# Substitutions in a minibinder against a SnoaL-like domain-containing protein

The target is a SnoaL-like domain-containing protein: MRKGLILFGLAMLPATALGAVEPAVHADQREGTMENSTEHNIAVVKQMIAAWEERDADAIAEMFTEDGVLHSVMIDPIKGREAIRPRMAFLVDNASEMKLNVRNWAVTGNTVFIEREDEFVFKGHAGKVPVVGVLVIEGDKVAEWREYYDRAELLEAMGVEGDF

The starting binder: MTESEKKVTIAYLQIEEDELIFDMSDAHKGIKAAEKSDDGEKAEKIIKELREILAGLKKTLDAVRATKKAVKAL

Structure prediction before any mutation:
């Protein structure tokens, strides 16, 4: 298995318009290290998805914490906002369309799970790939983004032929 | 090399690796297209040239991967 292929399952897509209604009452508002609300954490992820939809590499990078990690789990992670930025630019500058079709959301504490199907046109190749993303939220930013997808399926969807 | 410089360098090496993979894929597609051609003499020349290009890209890809591994070890 060749390492080093990037990783479009890294959330290249527009938001589902999730008008989620949180459960009615936050009965356990505790002081100290209180977590963000579920609604807030969903809003952060929607903002990140919108940045991808706009294909705005700077906006995407700024949505990560300074030491943020972007990790397609079958390859090495990208650590740090300033390392993430040029990687995002490569992806979005070579894309003419990007849509993140989120099917299901789940939230536990500051961790947001999105099951989605990414649709894109990359270097002239239209493709679709199912992806599960796990985003750890810290304040108003993403501290870690893990992506789970079939790498061979992604490469085929991107129009890659050959075994490299 | 600082940790920040190391992380950014690895990111750019990853981009270069991906560009090489797409270029190799394009060369591979060109060979397949030429194999379908009815112009056998022209097709053979194109295939030979594309295979030489592909071999050169493979050598470069191997070097990029080795460099990335070395930088990660720093």
């Amino acid at each position: 298995m060749r390492k080093g292929l990037i990783l479009f399952g890294l959330a290249m897509l527009p938001a589902t318009a999730l008008g989620a209604v949180e459960p009615a009452v936050h009965a356990d508002q505790r002081e100290g290290t209180m977590e963000n609300s579920t609604e807030h954490n969903i809003a952060v992820v929607k903002q990140m998805i919108a940045a991808w939809e706009e294909r705005d590499a700077d906006a995407i990078a700024e949505m990560f914490t300074e030491d943020g990690v972007l990790h397609s789990v079958m390859i090495d992670p990208i650590k740090g906002r300033e390392a993430i930025r040029p990687r995002m630019a490569f992806l979005v500058d070579n894309a003419s369309e990007m849509k993140l079709n989120v099917r299901n959301w789940a939230v536990t504490g500051n961790t947001v799970f999105i099951e989605r199907e990414d649709e894109f046109v990359f270097k002239g190749h239209a493709g679709k790939v199912p992806v599960v993303g796990v985003l750890v939220i810290e304040g108003d930013k993403v501290a870690e983004w893990r992506e789970y997808y079939d790498r061979a399926e992604l490469l085929e969807a991107m129009g890659v032929e050959g075994d490299f | 090399m600082t940790e920040s410089e190391k992380k950014v360098t690895i990111a750019y090496l990853q981009i270069e690796e991906d560009e090489l993979i797409f270029d190799m894929s394009d060369a591979h597609k060109g060979i397949k297209a030429a194999e379908k051609s009815d112009d056998g003499e022209k097709a053979e020349k194109i295939i030979k040239e594309l295979r030489e290009i592909l071999a050169g890209l493979k050598k470069t890809l191997d070097a990029v991967r080795a460099t990335k591994k070395a930088v990660k070890a720093l």

All structures and binding effects described here are computed, not measured.

## V8Y

The V8Y variant is likely to bind the target about as well as the starting design. In the binder's first helix, V8 rests against target E82, which the larger tyrosine only grazes. The pose shifts: binder I21 picks up target V160, while binder A11 and Q14 lose their packing against target R87. These changes may cancel out, and the starting design remains the incumbent.

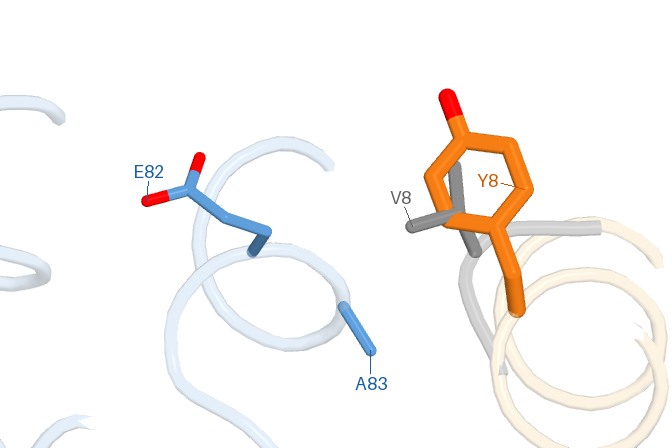
V8Y beside target E82 and A83, with the old side chain in gray, the new one in orange and the target's residues in blue. Here and below, any dashes link polar atoms that lie close in one sampled model; some don't hold up in repeat predictions, and the text doesn't count them.

## S25F and K68Q

Model output for S25F with K68Q: impaired binding to the target. Binder S25, in the first helix, lies against target V160 and hydrogen-bonds to the backbone of target E161. K68, in the second helix, has no stable contact. The variant cannot be placed reliably. Phenylalanine lacks serine's hydroxyl and may crowd the target loop, though the two substitutions are not tested separately.

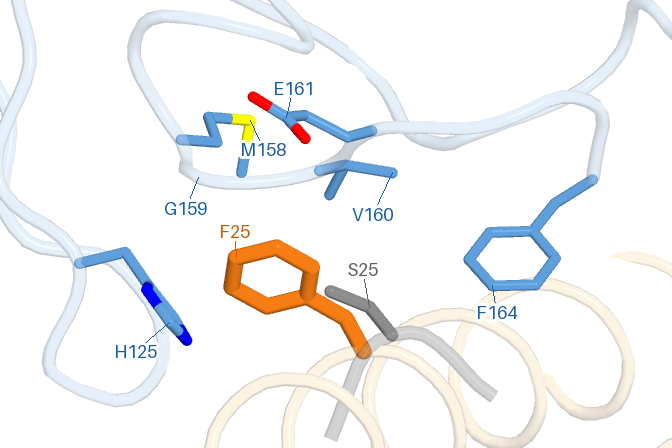
S25F with target H125, M158, G159, V160, E161 and F164.

## K29Y

The K29Y variant is one to drop, as it is predicted to bind worse than the incumbent. Late in the first helix, K29 hydrogen-bonds to the backbone of target G159 and leans on target E161. With tyrosine, no dependable pose emerges. A flexible, positive side chain probably suits this acidic loop better than a rigid ring.

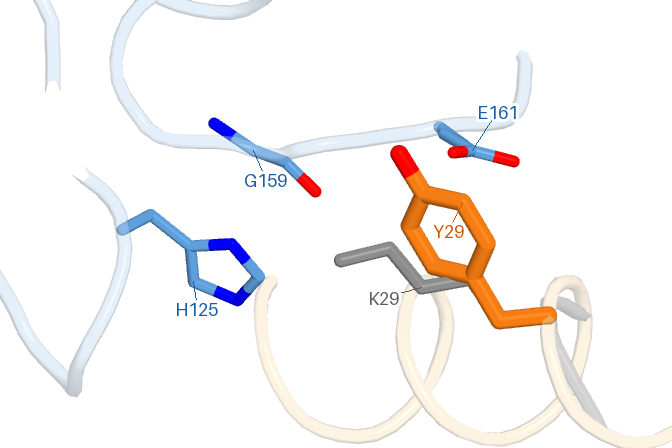
K29Y laid onto the incumbent's pose, near target H125, G159 and E161.

## A11R

The predicted affinity with A11R trails that of the incumbent. A11, in the binder's first helix, nestles against A83 and R87 on a helical stretch of the target. The arginine variant has no clear binding mode. It may be too long for the space, and it would also bring a positive charge close to target R87.

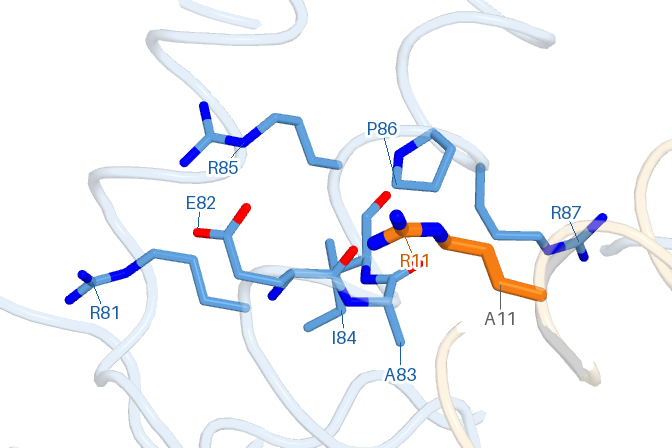
A11R overlaid on the incumbent's pose, with target residues R81 through R87.

## K72I

If K72I is applied to the binder, binding is expected to go up sharply. Near the end of the second helix, K72 forms a salt bridge with target D76, whereas isoleucine simply packs against that aspartate. The pose shifts, with binder V8 gaining target A83 and binder A11 losing target R87.

Giving up a salt bridge does not obviously explain so large a gain, although the new seating may contribute. The K72I variant becomes the incumbent.

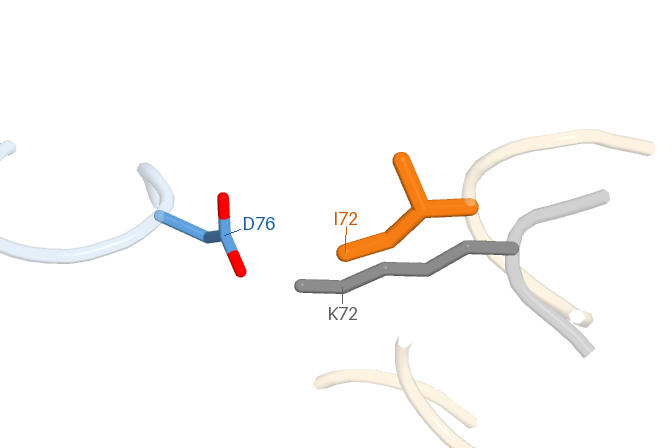
K72I next to target D76.

## Q14K

The Q14K variant is likely to bind the target far less avidly than the incumbent. In the incumbent's pose, Q14 in the first helix hydrogen-bonds to the backbone of target D76. Lysine gives up that bond and lies against target R87. The lost bond and the pairing of positive charges are both plausible causes.

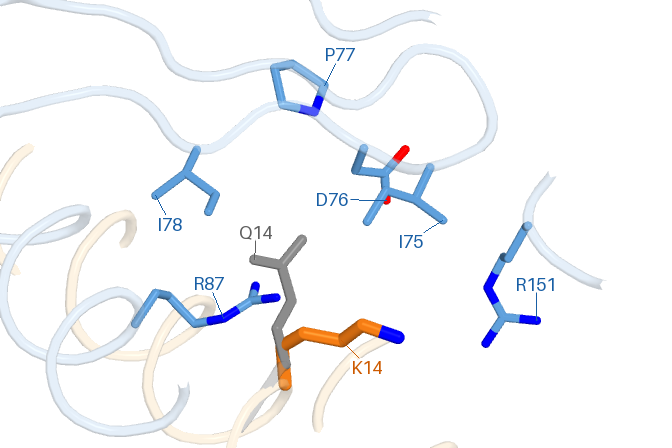
Q14K among target I75, D76, P77, I78, R87 and R151.

## Q14V and F22Y

The prediction for Q14V with F22Y: severely impaired binding. Valine cannot reproduce the side-chain hydrogen bond from binder Q14 to target D76. Further along the same helix, F22 sits among target F122, K123, M158 and V160, a largely nonpolar patch where a tyrosine hydroxyl could be costly to bury. With no trustworthy pose and two changes at once, either or both could be responsible.

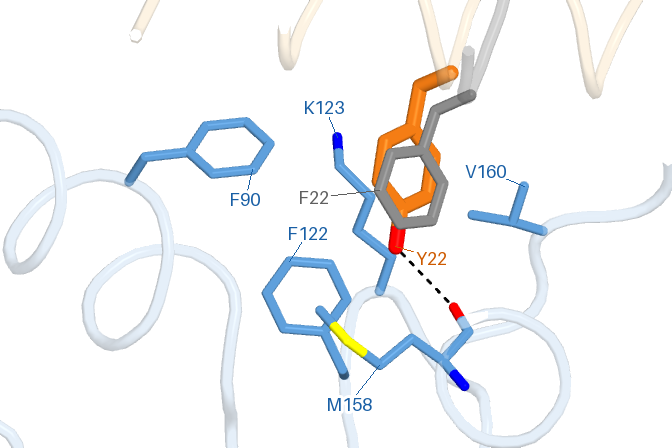
F22Y with target F90, F122, K123, M158 and V160.

## I21E and M24Q

The variant carrying I21E and M24Q is a drop, with much weaker modelled binding. Both positions belong to the first helix, where I21 touches target V160 and F164, and M24 also meets F164. The variant finds no convincing placement. Polar side chains presumably cover these greasy loop residues poorly, but the share due to each substitution is unknown.

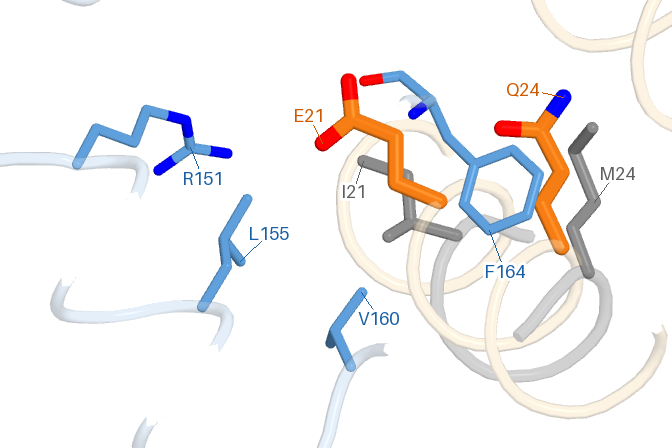
I21E and M24Q superimposed on the incumbent's pose, near target R151, L155, V160 and F164.

## A11F and H28Y

The computed affinity with A11F and H28Y falls far short of the incumbent's. Binder A11 contacts target A83, and H28, later in the same helix, contacts target E161. Where the variant would sit is uncertain. Crowding at position 11 would fit the A11R result, though H28Y may also contribute.

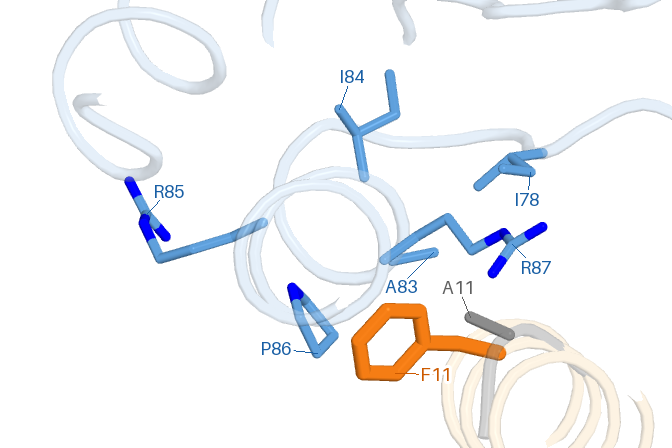
A11F laid onto the incumbent's pose, with target I78 and A83 through R87.

## K29E

With K29E, binding is predicted to go down steeply. Glutamate cannot donate the hydrogen bond that binder K29 makes to the backbone of target G159, and it would put a negative charge beside target E161. No reliable pose is available to confirm this. Since tyrosine also fares poorly here, the shared problem may be the loss of lysine's long reach and charged tip.

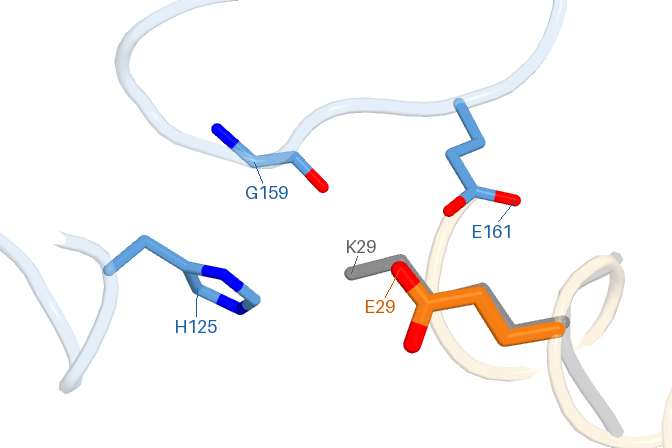
K29E overlaid on the incumbent's pose, beside target H125, G159 and E161.

## K7Q

The K7Q variant is likely to bind the target more avidly than the incumbent. Early in the first helix, K7 lies against target K79, setting like charges side by side. Glutamine keeps the contact without the charge, which probably relieves repulsion. Binder A11 also regains its contact with target R87. K7Q joins K72I in the new incumbent.

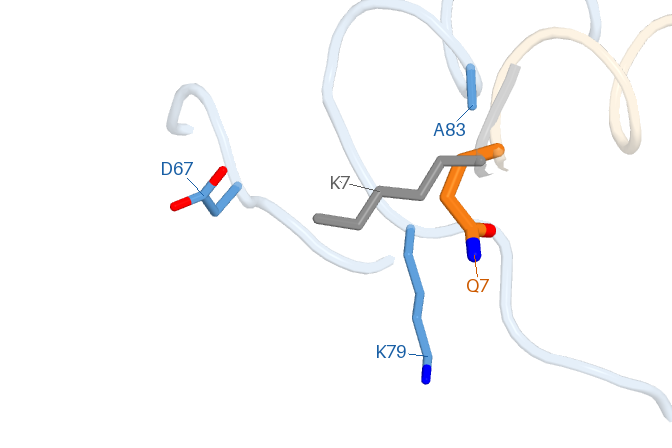
K7Q with target D67, K79 and A83.

## S4K and Q14D

Model output for S4K with Q14D: improved binding to the target. S4, near the start of the first helix, has no lasting contact, but lysine reaches target D67 to form a salt bridge. Binder Q14 by now rests against target R87, and aspartate keeps that packing while adding its own salt bridge.

Each substitution supplies a complementary charge, so either or both may account for the gain. They are carried forward together into the incumbent.

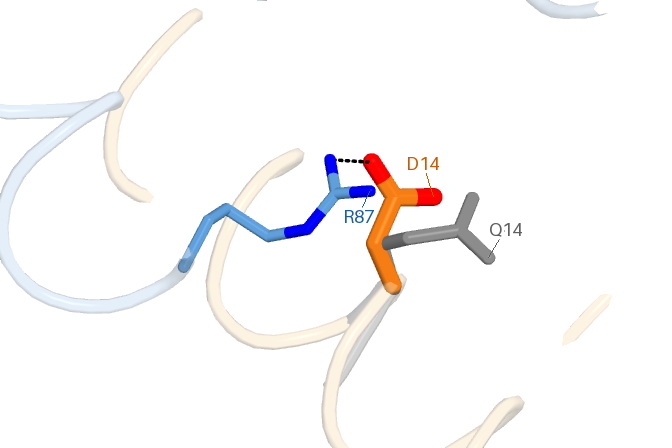
Q14D next to target R87.

## A11Y

The A11Y variant is dropped, as it is expected to bind far worse. In the incumbent, binder A11 fits against target A83 and R87, while tyrosine leaves the complex without a well-defined pose. Arginine, phenylalanine and tyrosine differ in chemistry but are all large, and each appears here in a poorer variant. Limited room is the simplest reading.

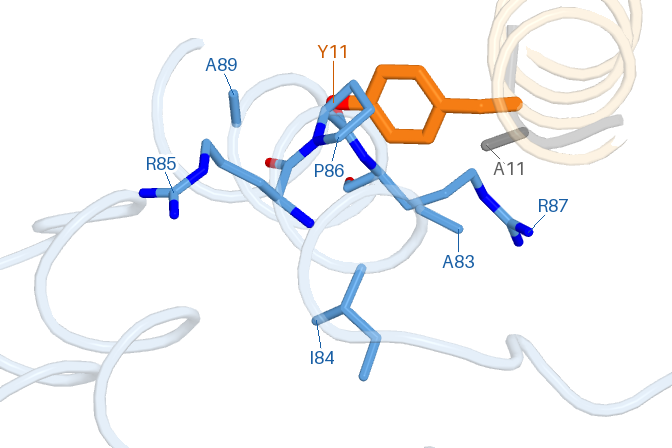
A11Y superimposed on the incumbent's pose, with target A83 through R87 and A89.

## F22I

The predicted affinity conferred by F22I roughly equals that of the incumbent. Binder F22 touches target F122, K123, M158 and V160. Isoleucine keeps F122 and trades the others for target L5 and F90, while binder I21 also reaches L5. One set of mostly nonpolar contacts appears to stand in for another. The incumbent keeps F22.

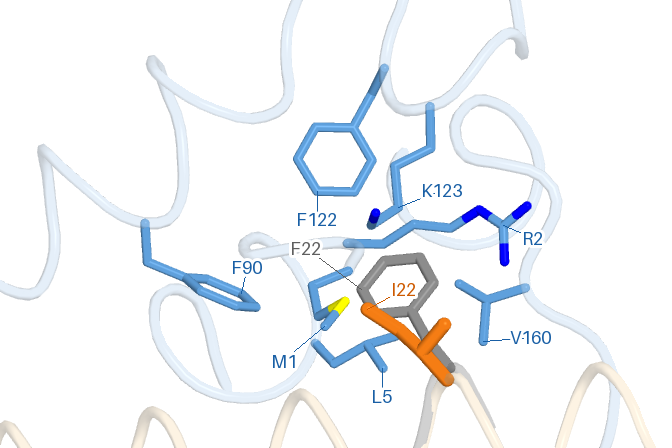
F22I among target M1, R2, L5, F90, F122, K123 and V160.

## Q7E

If Q7E is applied, computed binding stays about flat. Glutamate lies against target K79 as glutamine does, with no salt bridge appearing despite the opposite charges. Elsewhere, binder H28 loses touch with target G162. Together with K7Q, this suggests that removing the positive charge matters more than adding a negative one. Q7 stays.

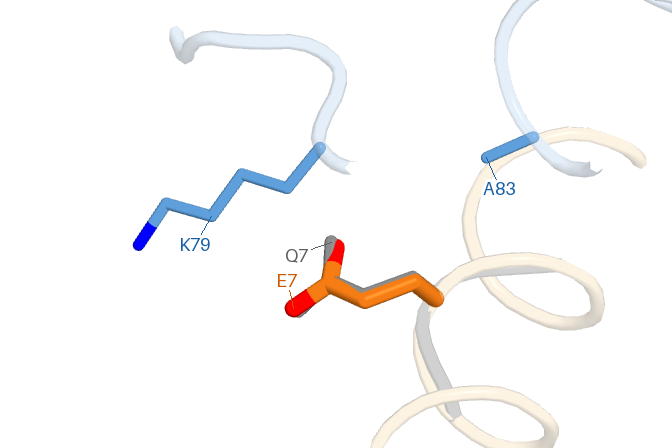
Q7E beside target K79 and A83.

## L54K

The L54K variant is likely to bind about as well as the incumbent. L54, in the second helix, only brushes target F164, and lysine makes no persistent contact. There seems to be little to lose at this peripheral position, and the substitution is not kept.

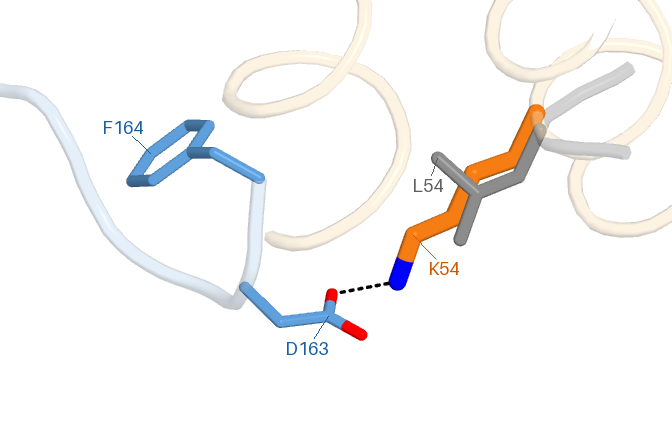
L54K near target D163 and F164.

## I15Q

The prediction for I15Q: greatly impaired binding. From the middle of the first helix, I15 packs against target P86, R87 and F90. Glutamine retains only F90, and the pose shifts. A polar amide is probably a poor replacement for a branched hydrocarbon against the proline and phenylalanine rings. The incumbent keeps I15.

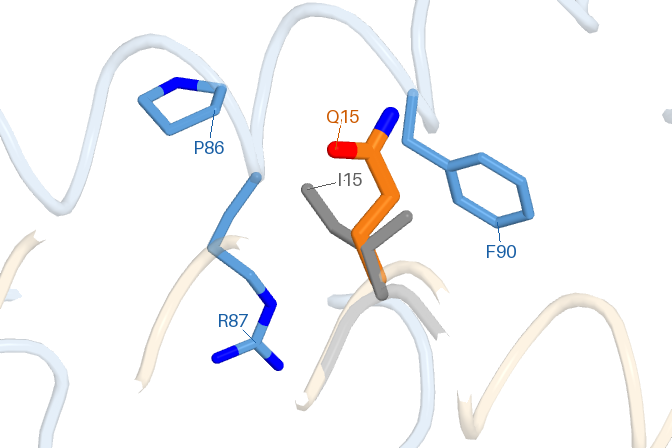
I15Q with target P86, R87 and F90.

## The final design: S4K, K7Q, Q14D and K72I

The best design in the series carries these four substitutions. It is predicted to bind far better than the start, and its interface is modelled with confidence.

Its sequence: MTEKEKQVTIAYLDIEEDELIFDMSDAHKGIKAAEKSDDGEKAEKIIKELREILAGLKKTLDAVRATKKAVIAL

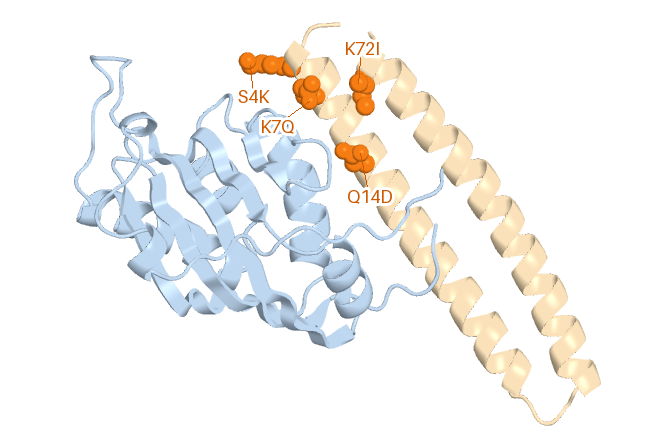
The whole final complex, with the target in pale blue, the binder in pale orange and the side chains that differ from the start as orange spheres.

## What this target wants from a binder

The predictions favor an interface carried by the binder's first helix, with a nonpolar center. Binder A11 and I15 meet the target surface formed by A83, P86, R87 and F90, supported by binder V8, Y12, D18 and E19. Position 11 appears to need a small side chain, and position 15 a hydrophobic one. At position 22, either phenylalanine or isoleucine serves against target F122. Binder I21 and M24 cover target F164 and, judged as a pair, are best left nonpolar.

Around that center, the models favor matched charges and hydrogen bonds to the target's backbone. Binder K4 and D14, tested only together, pair with target D67 and R87, and glutamine or glutamate suits position 7 beside target K79. Binder S25 and K29 hold the target loop at E161 and G159, respectively. In the second helix, R65 bonds to the backbone of target F164. Isoleucine is strongly favored over lysine at position 72, although it has no steady contact in the final complex to explain why.

The predictions argue against bulk at binder position 11, a polar residue at 15, lysine at 7 or 14 where the target is already positive, and trading K29 for tyrosine or glutamate.